Biochemist: The target is a gamma-glutamylcyclotransferase AIG2-like domain-containing protein from Lactobacillales.

Target sequence: MQAEVIRPVFVYGSLKAGEFNYKRYLDGKVLTAEPKCARIKGSLYDMPYKGYPALLVEEFSTDWVYGEIFELLDYEATLSQLDGLEGYHGANHPANEYERSVVTVEVWQEQAKEFVAQEVFVYLYRIENDALFTQQAEVMKDGIWRPSVTNEAVQ

Starting 66-residue minibinder: RRARLRLKEENPSPVVRRIADFINRILEERGGRLDEKDKRIIFLLMRRLRSLGAEFTVDNFEAILQ

Predicted complex (target, then binder):
């Protein structure tokens, strides 16, 4: 298949509006700057040893993970920059830190006041490439990533 | 009796091998007692193996379900 399907990107960590990678990678590079809220069935983990989160998709989970949907301007260039940030080198590349995948999320429609399913790209964490994950990653029970930086200001 | 995952392929892809090795490391390190986090991770990774076309068996599979 020669034509690549254009999809929005679901972000749940440092790329969310107001988080530390948004300005460099998405600001001025998205169709609508106001973020659309979205959710996916899965588990969200903070990785304090890395400073950013891991998303594991669990289709049958009763837990929701919340994030934001962005439609990209200059699609190929912007997506390539996101791939670089996320350490994605192509499908199933053994060095991938995250795997860019197609998933279905539920996107909040403000006018209709309802969630609507939509296919999106998402960067899913490759836990098999991280020997520290099982012992050091911390579940975010409410499915909303917040950095676990707690005591740096108290030094 | 601990569970163990065995790939049917003699020369699996690096990704498949790495996933299988990671599952077996969890099973070995936990000494046969898996918490809910471990079970979720193992089942997610088994699904990933199947989506990559890998065929495998699991010795003592019921130990994972406990």
């Amino acid at each position: 298949m020669q034509a690549e399907v254009i999809r929005p990107v679901f972000v749940y960590g440092s790329l969310k509006a107001g988080e530390f990678n948004y300005k460099r990678y998405l600001d001025g590079k998205v169709l609508t700057a106001e973020p659309k809220c979205a959710r996916i069935k899965g588990s969200l983990y903070d990785m304090p040893y890395k400073g950013y989160p891991a998303l594991l998709v669990e289709e049958f989970s009763t837990d929701w993970v919340y994030g934001e949907i962005f439609e990209l301007l200059d699609y190929e260039a912007t997506l390539s920059q996101l791939d670089g940030l996320e350490g994605y080198h192509g499908a199933n590349h053994p060095a991938n830190e995250y795997e860019r995948s197609v998933v279905t999320v539920e996107v909040w429609q403000e006018q209709a006041k309802e969630f609507v399913a939509q296919e999106v790209f998402v960067y899913l964490y490759r836990i098999e490439n991280d020997a520290l994950f099982t012992q050091q990653a911390e579940v975010m029970k409410d499915g909303i990533w917040r950095p676990s930086v707690t005591n740096e200001a108290v030094q | 009796r601990r569970a163990r995952l065995r790939l049917k392929e003699e020369n699996p892809s690096p990704v498949v091998r790495r996933i299988a090795d990671f599952i077996n490391r969890i099973l070995e390190e936990r000494g046969g007692r898996l918490d809910e986090k471990d079970k979720r991770i193992i089942f997610l990774l088994m699904r990933r193996l199947r989506s990559l076309g890998a065929e495998f068996t699991v010795d003592n599979f019921e130990a994972i379900l406990q």

How does this design sit?

Structural biologist: The structures and outcomes here are all computed, and none has been tested experimentally. On binder helix 1, Arg18 hydrogen-bonds to target Asn129 and the Pro94 backbone, while Phe22 rests against Ile127, Glu128 and Thr134. On helix 2, Ile41, Leu44 and Leu45 cover a hydrophobic patch of target Leu56, Ile127 and Phe133. Beside it, binder Arg40 and Arg48 form salt bridges with target Asp63 and Glu128, respectively.

Biochemist: I need a binder at least as good as this incumbent. Does the first trial, p.Arg30Thr/p.Leu44Tyr, clear that bar?

Structural biologist: Yes, it is predicted to far surpass it, and becomes the incumbent. Tyr44 keeps leucine's contact with target Leu56 and adds Val57 and Ile127, while Thr30 gives up a marginal contact with Thr134. Binder Arg40 also gains a hydrogen bond to target Ser61. The larger ring plausibly covers the patch better, though neither mutation is isolated.

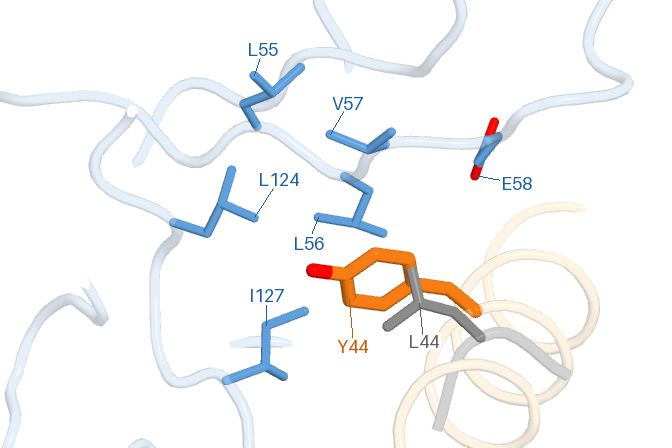
p.Leu44Tyr near target Leu56, Val57 and Ile127, with the old side chain gray, the new orange and target residues blue. Throughout, dashed lines are the polar contacts of just the one model drawn; the description keeps to bonds found in a majority of the models.

Biochemist: What does p.Val15Thr/p.Arg40Asn/p.Tyr44Leu do to affinity?

Structural biologist: It sharply lowers predicted affinity. Asn40 loses arginine's salt bridges to target Glu58 and Asp63 and its bond to Ser61, and Leu44 lets go of Val57 and Ile127. Thr15's new hydrogen bond to the target's Asn92 backbone apparently cannot compensate.

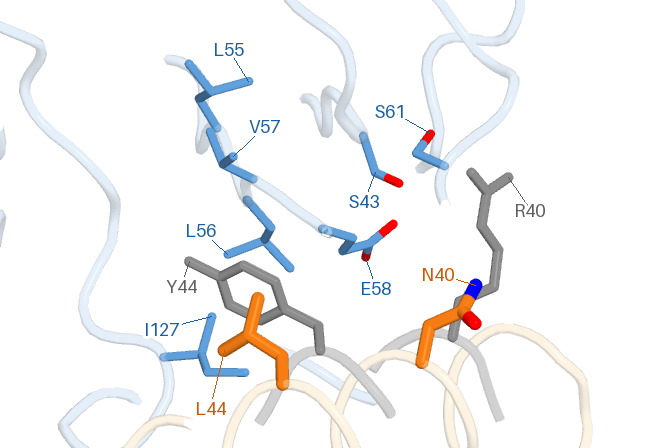
p.Arg40Asn/p.Tyr44Leu near target Leu56, Val57, Glu58 and Ser61.

Biochemist: Does p.Phe22Asn/p.Arg40Thr/p.Ile41Leu gain or lose affinity against the incumbent?

Structural biologist: It loses a great deal in the model, and the pose shifts. Asn22 drops phenylalanine's contacts with target Ile127 and Thr134, and Thr40 only grazes Tyr45, leaving the acidic pair unbridged. Leu41 adds Ile127, but binder Tyr44 slips off it.

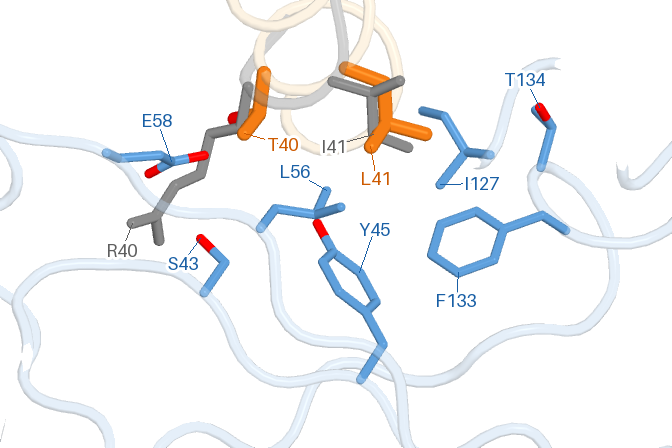
p.Arg40Thr/p.Ile41Leu near target Tyr45, Glu58, Ile127 and Phe133.

Biochemist: Will the target be bound less tightly after p.Arg18Ala/p.Phe22Asp?

Structural biologist: Yes, much less tightly by prediction, with no reliable placement. Alanine cannot make Arg18's side-chain hydrogen bonds, and aspartate would put negative charge beside target Glu128 and hydrophobic Ile127. Either could contribute.

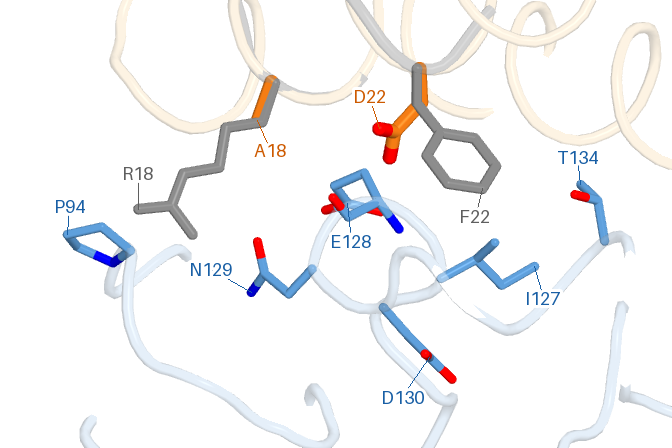
p.Arg18Ala/p.Phe22Asp overlaid on the earlier pose, near target Pro94, Ile127 and Glu128.

Biochemist: Is p.Arg40Val an improvement or a regression?

Structural biologist: A large predicted regression, leaving the pose uncertain. Short, nonpolar valine cannot replace arginine's bonds to target Glu58, Ser61 and Asp63, which suggests that this polar network matters.

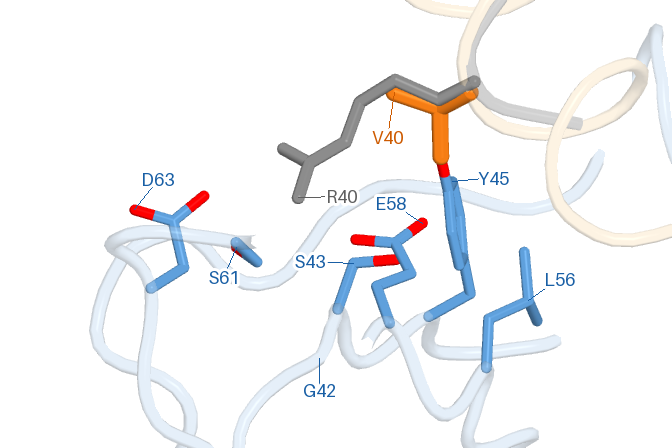
p.Arg40Val overlaid on the earlier pose, near target Glu58, Ser61 and Asp63.

Biochemist: What's the likely effect of p.Ile19Leu/p.Arg25Glu/p.Tyr44Glu?

Structural biologist: A large loss in binding is expected, and no dependable pose emerges. Glu44 would place a charge where tyrosine covers the hydrophobic patch. That is a plausible cause, but Glu25 also brings an acid near target Asp130, and Leu19 reshapes a side chain touching Glu128.

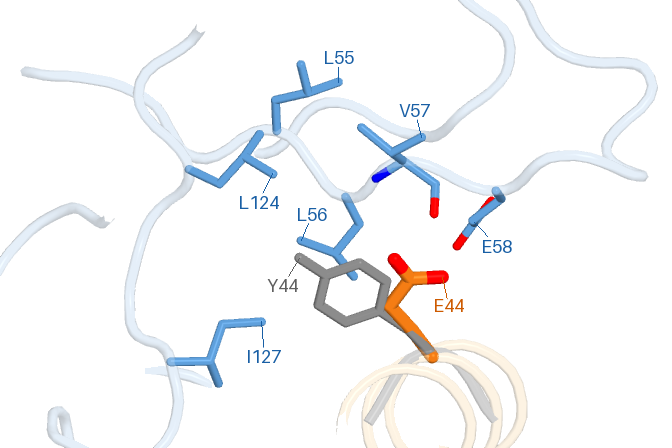
p.Tyr44Glu overlaid on the earlier pose, near target Leu56, Val57 and Ile127.

Biochemist: Is p.Arg40Lys at least as good as the incumbent?

Structural biologist: No, it is predicted to fall short. Lysine keeps the charge but only brushes target Glu58 and Asp63, and the Ser61 bond disappears. Arginine's broad guanidinium group seems better suited to holding several partners at once.

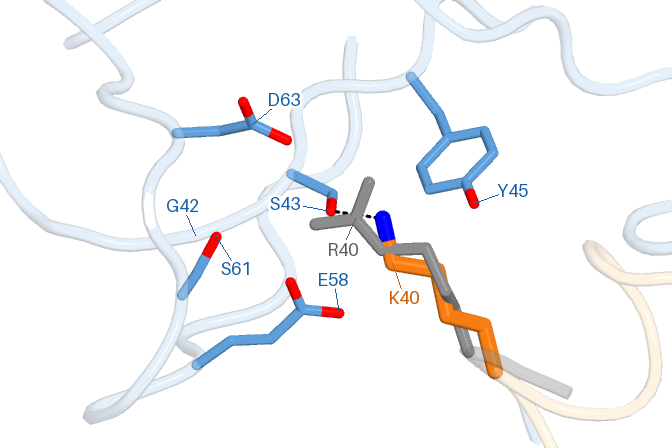
p.Arg40Lys near target Glu58, Ser61 and Asp63.

Biochemist: What does p.Arg18Gln/p.Ile19Tyr/p.Phe22Leu do to affinity?

Structural biologist: It greatly lowers computed affinity, and the binder cannot be placed with confidence. All three original side chains lie against target Glu128, so changing them together may spoil the fit around that loop.

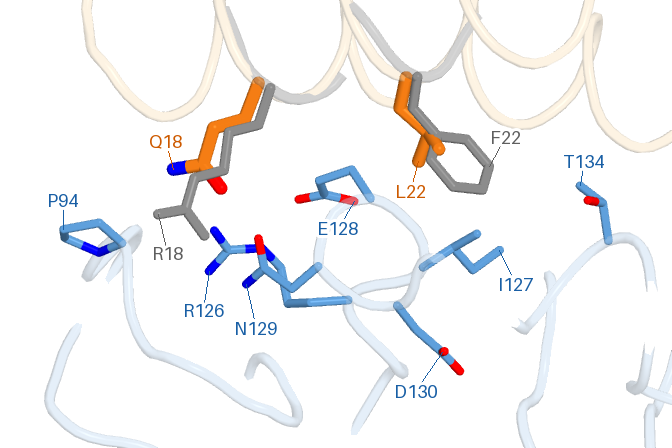
p.Arg18Gln/p.Phe22Leu overlaid on the earlier pose, near target Ile127, Glu128 and Asn129.

Biochemist: Does p.Val15Tyr/p.Arg18Ile gain or lose affinity?

Structural biologist: It loses heavily in the prediction. Tyr15 keeps target Asn92 and adds Arg126. Ile18 touches Pro94 and Glu128 but lacks arginine's hydrogen bonds to Pro94 and Asn129. Extra packing appears a poor substitute, although the tyrosine could share the blame.

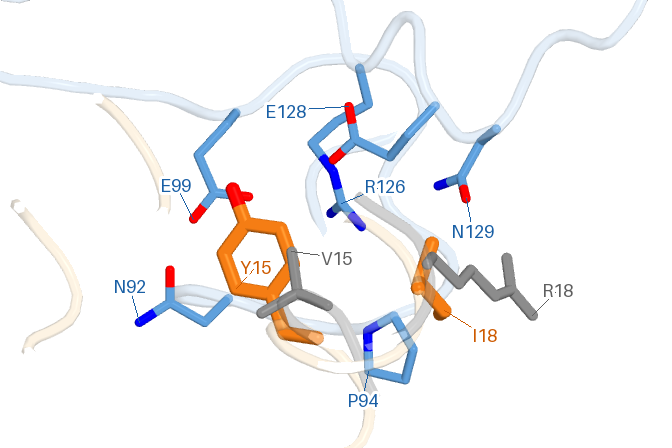
p.Val15Tyr/p.Arg18Ile near target Asn92, Pro94, Arg126 and Asn129.

Biochemist: Will p.Arg18Gln/p.Tyr44Leu bind the target less tightly?

Structural biologist: Yes, far less tightly in the model. Leu44 again keeps target Leu56 but loses Val57 and Ile127. Gln18 preserves the hydrogen bonds and adds one to target Arg126, yet gives up the positive charge and the Glu128 contact. Retaining those bonds is apparently not enough.

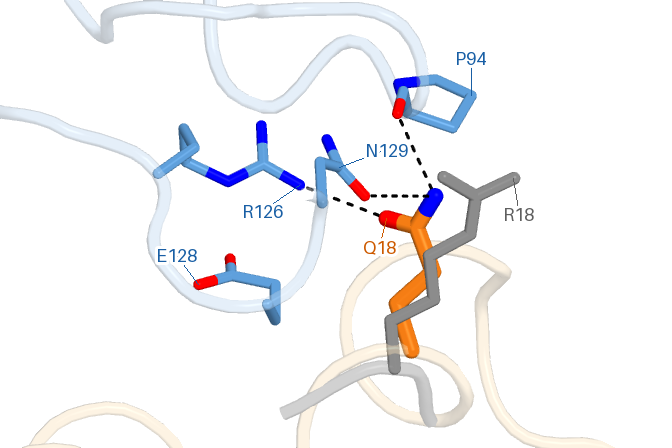
p.Arg18Gln near target Pro94, Arg126, Glu128 and Asn129.

Biochemist: Is p.Ser51Glu an improvement or a regression?

Structural biologist: A predicted improvement, and the new incumbent. Neither side chain at this helix 2 position consistently touches the target, but binder Arg47 gains a hydrogen bond to the target's Val57 backbone. Glu51 lies one helical turn from Arg47 and might help orient it.

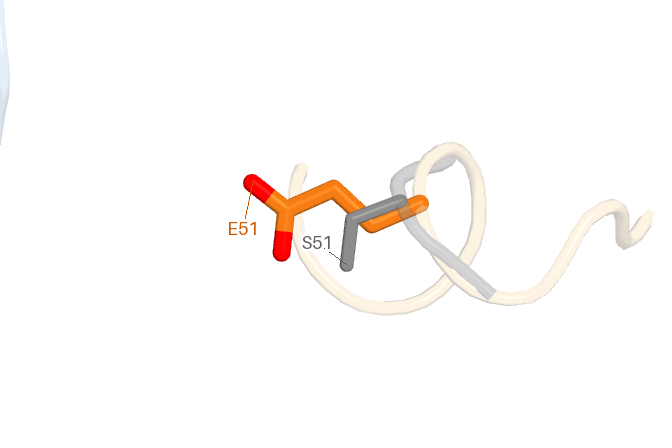
p.Ser51Glu, with no target residue close enough to draw.

Biochemist: What's the likely effect of p.Lys37Arg/p.Arg48Leu?

Structural biologist: A large predicted loss in binding. Arg37 adds a hydrogen bond to the target's Phe133 backbone but leaves Tyr45. Leu48 forfeits the salt bridge to target Glu128, which may outweigh any relief from removing a positive charge beside target Arg126.

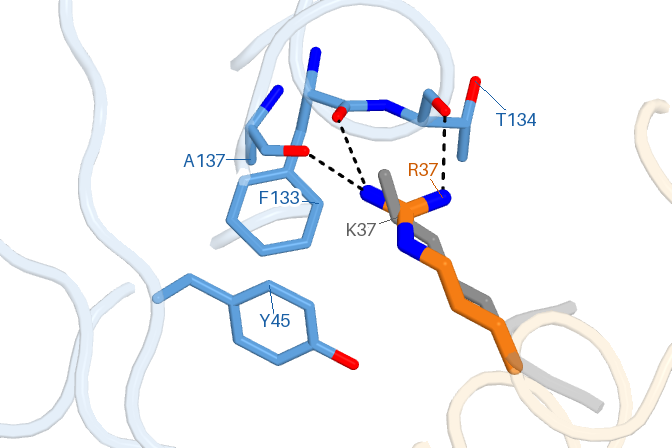
p.Lys37Arg near target Tyr45, Phe133, Thr134 and Ala137.

Biochemist: Does p.Arg25Gln at least match the incumbent?

Structural biologist: No, its predicted binding falls short. Neither residue holds a lasting contact from this helix 1 position. The bond from binder Arg47 to target Val57 disappears, but the contacts do not explain why.

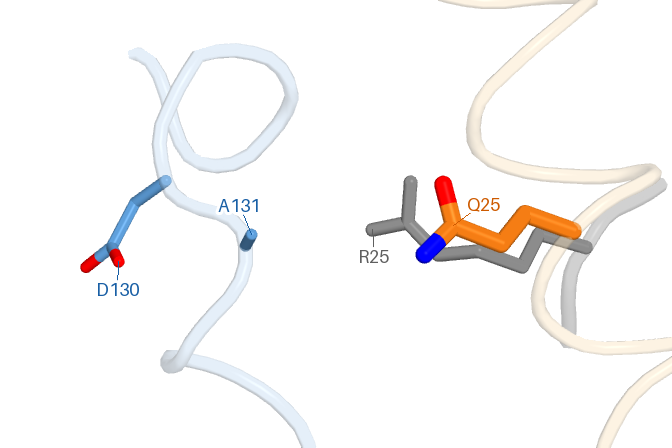
p.Arg25Gln near target Asp130 and Ala131.

Biochemist: What does p.Pro14Glu/p.Glu29Gln/p.Phe61Tyr do to affinity?

Structural biologist: It raises predicted affinity, so all three mutations join the incumbent. Glu14 settles against target Pro94, which the original proline only skims. Gln29 in helix 1 and Tyr61 in helix 3 make no persistent contact, like their predecessors. The new packing may help, but the credit cannot be separated.

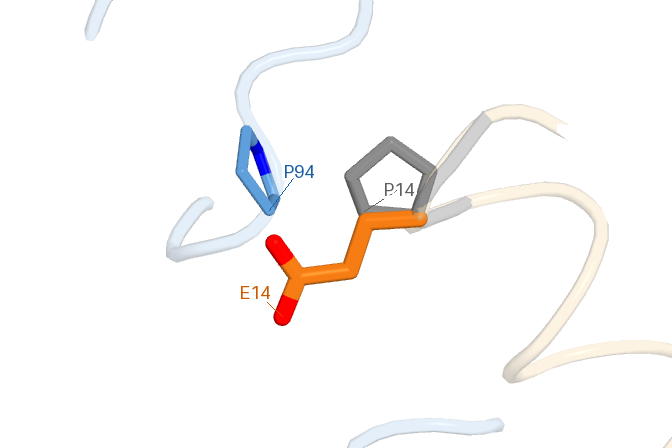
p.Pro14Glu near target Pro94.

Biochemist: Does p.Phe22Lys/p.Arg48Ala gain or lose affinity?

Structural biologist: It loses greatly in the computation, with no trustworthy pose. Lysine would bring a charge to phenylalanine's place against target Ile127, while alanine cannot maintain the Glu128 salt bridge.

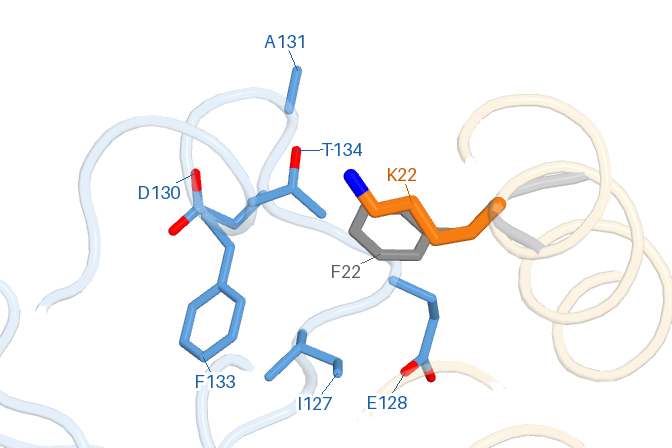
p.Phe22Lys overlaid on the earlier pose, near target Ile127, Glu128 and Thr134.

Biochemist: Will the target be bound less tightly after p.Leu65Ser?

Structural biologist: No, about equally tightly by prediction. This helix 3 position stays out of the interface with either side chain, which probably explains the tolerance. The incumbent keeps Leu65.

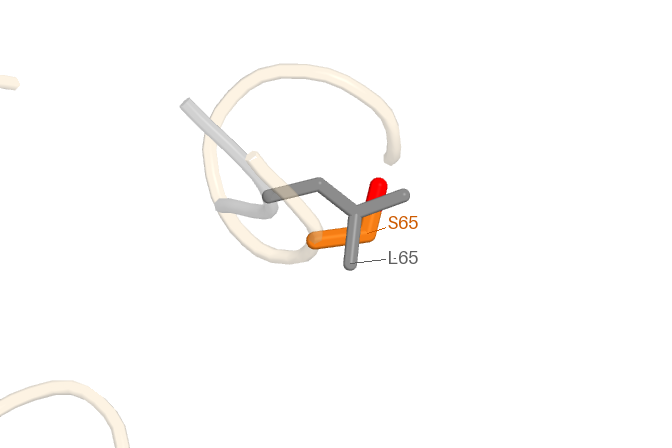
p.Leu65Ser, with no target residue near enough to show.

Biochemist: Is p.Arg40Ala an improvement or a regression?

Structural biologist: A predicted regression. Alanine loses the bonds to target Glu58, Ser61 and Asp63. The drop is milder than with valine, perhaps because alanine suits a helix better, though the incumbents differ between those trials.

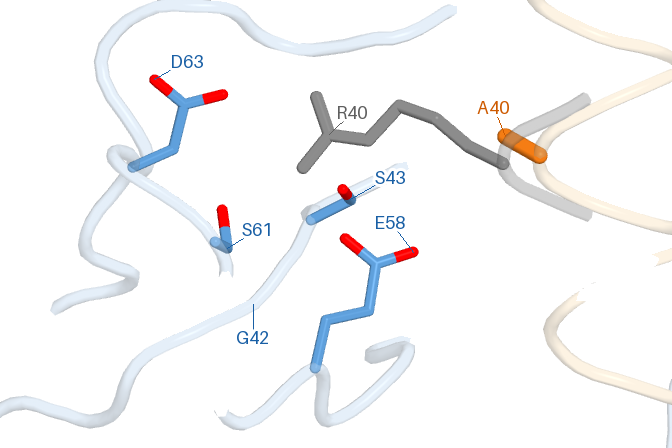
p.Arg40Ala near target Glu58, Ser61 and Asp63.

Biochemist: What's the likely effect of p.Phe22Leu alone?

Structural biologist: No real change in binding is expected, and Phe22 stays. Leucine loses target Thr134 but keeps Ile127 and Glu128, so hydrophobic bulk seems sufficient without a ring. This points the earlier p.Arg18Gln/p.Ile19Tyr/p.Phe22Leu loss toward its other mutations, or the combination.

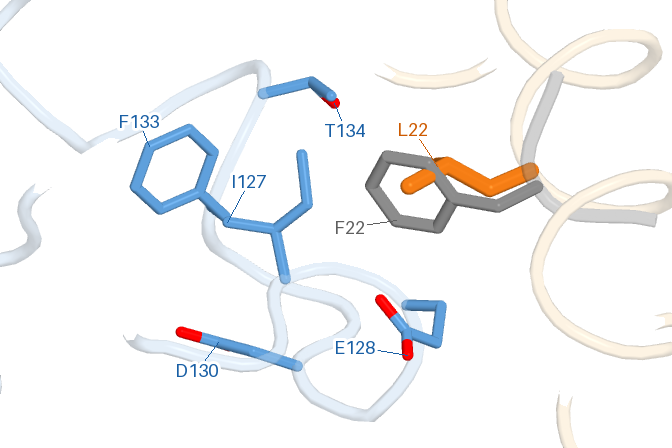
p.Phe22Leu near target Ile127, Glu128 and Thr134.

Biochemist: Does p.Arg48Leu alone clear the incumbent's bar?

Structural biologist: No, it is predicted to fall far short. The salt bridge to target Glu128 disappears, and binder Tyr44 and Leu45 lose target Val57 and Ile127, respectively. Despite the nearby like charge of target Arg126, Arg48 appears to hold this stretch of helix against the patch.

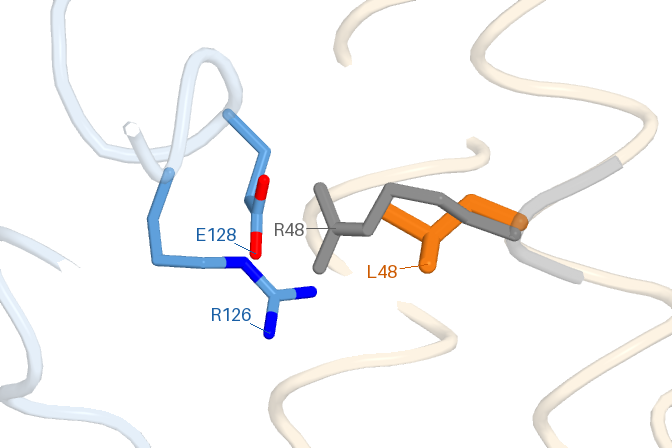
p.Arg48Leu near target Arg126 and Glu128.

Biochemist: Which design is best overall?

Structural biologist: The one carrying p.Pro14Glu/p.Glu29Gln/p.Arg30Thr/p.Leu44Tyr/p.Ser51Glu/p.Phe61Tyr. It is predicted to bind far better than the start, with a confidently modelled interface.

Final sequence: RRARLRLKEENPSEVVRRIADFINRILEQTGGRLDEKDKRIIFYLMRRLRELGAEFTVDNYEAILQ

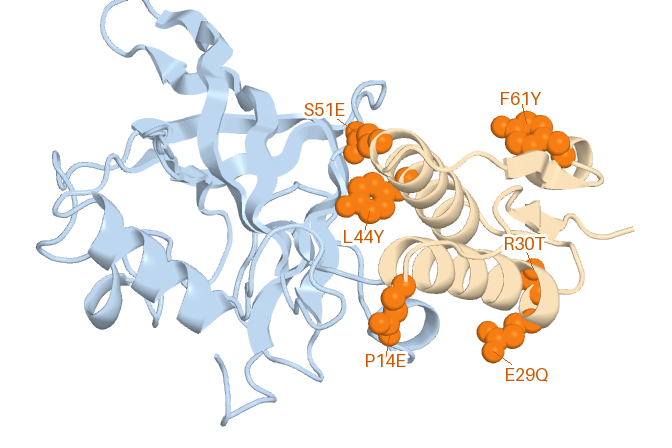
The final complex, with the target pale blue, the binder pale orange and side chains that differ from the start as orange spheres.

Biochemist: So what does this target want from a binder?

Structural biologist: The predictions favor a hydrophobic center flanked by arginines. Single mutations make the clearest case for binder Arg40, facing target Glu58, Ser61 and Asp63, and binder Arg48, facing Glu128. Binder position 22 suits phenylalanine or leucine against target Ile127. Tyr44 over the hydrophobic patch and Arg18 beside target Pro94, Glu128 and Asn129 also look preferred, though only from combined mutations. Outside the direct contacts, binder Glu51 and Arg25 are favored, possibly through Arg47's bond to the target's Val57 backbone.

The predictions argue against replacing the salt-bridging arginines, even with lysine at 40. More tentatively, they disfavor polar or charged residues at 22, and leucine or glutamate in place of Tyr44.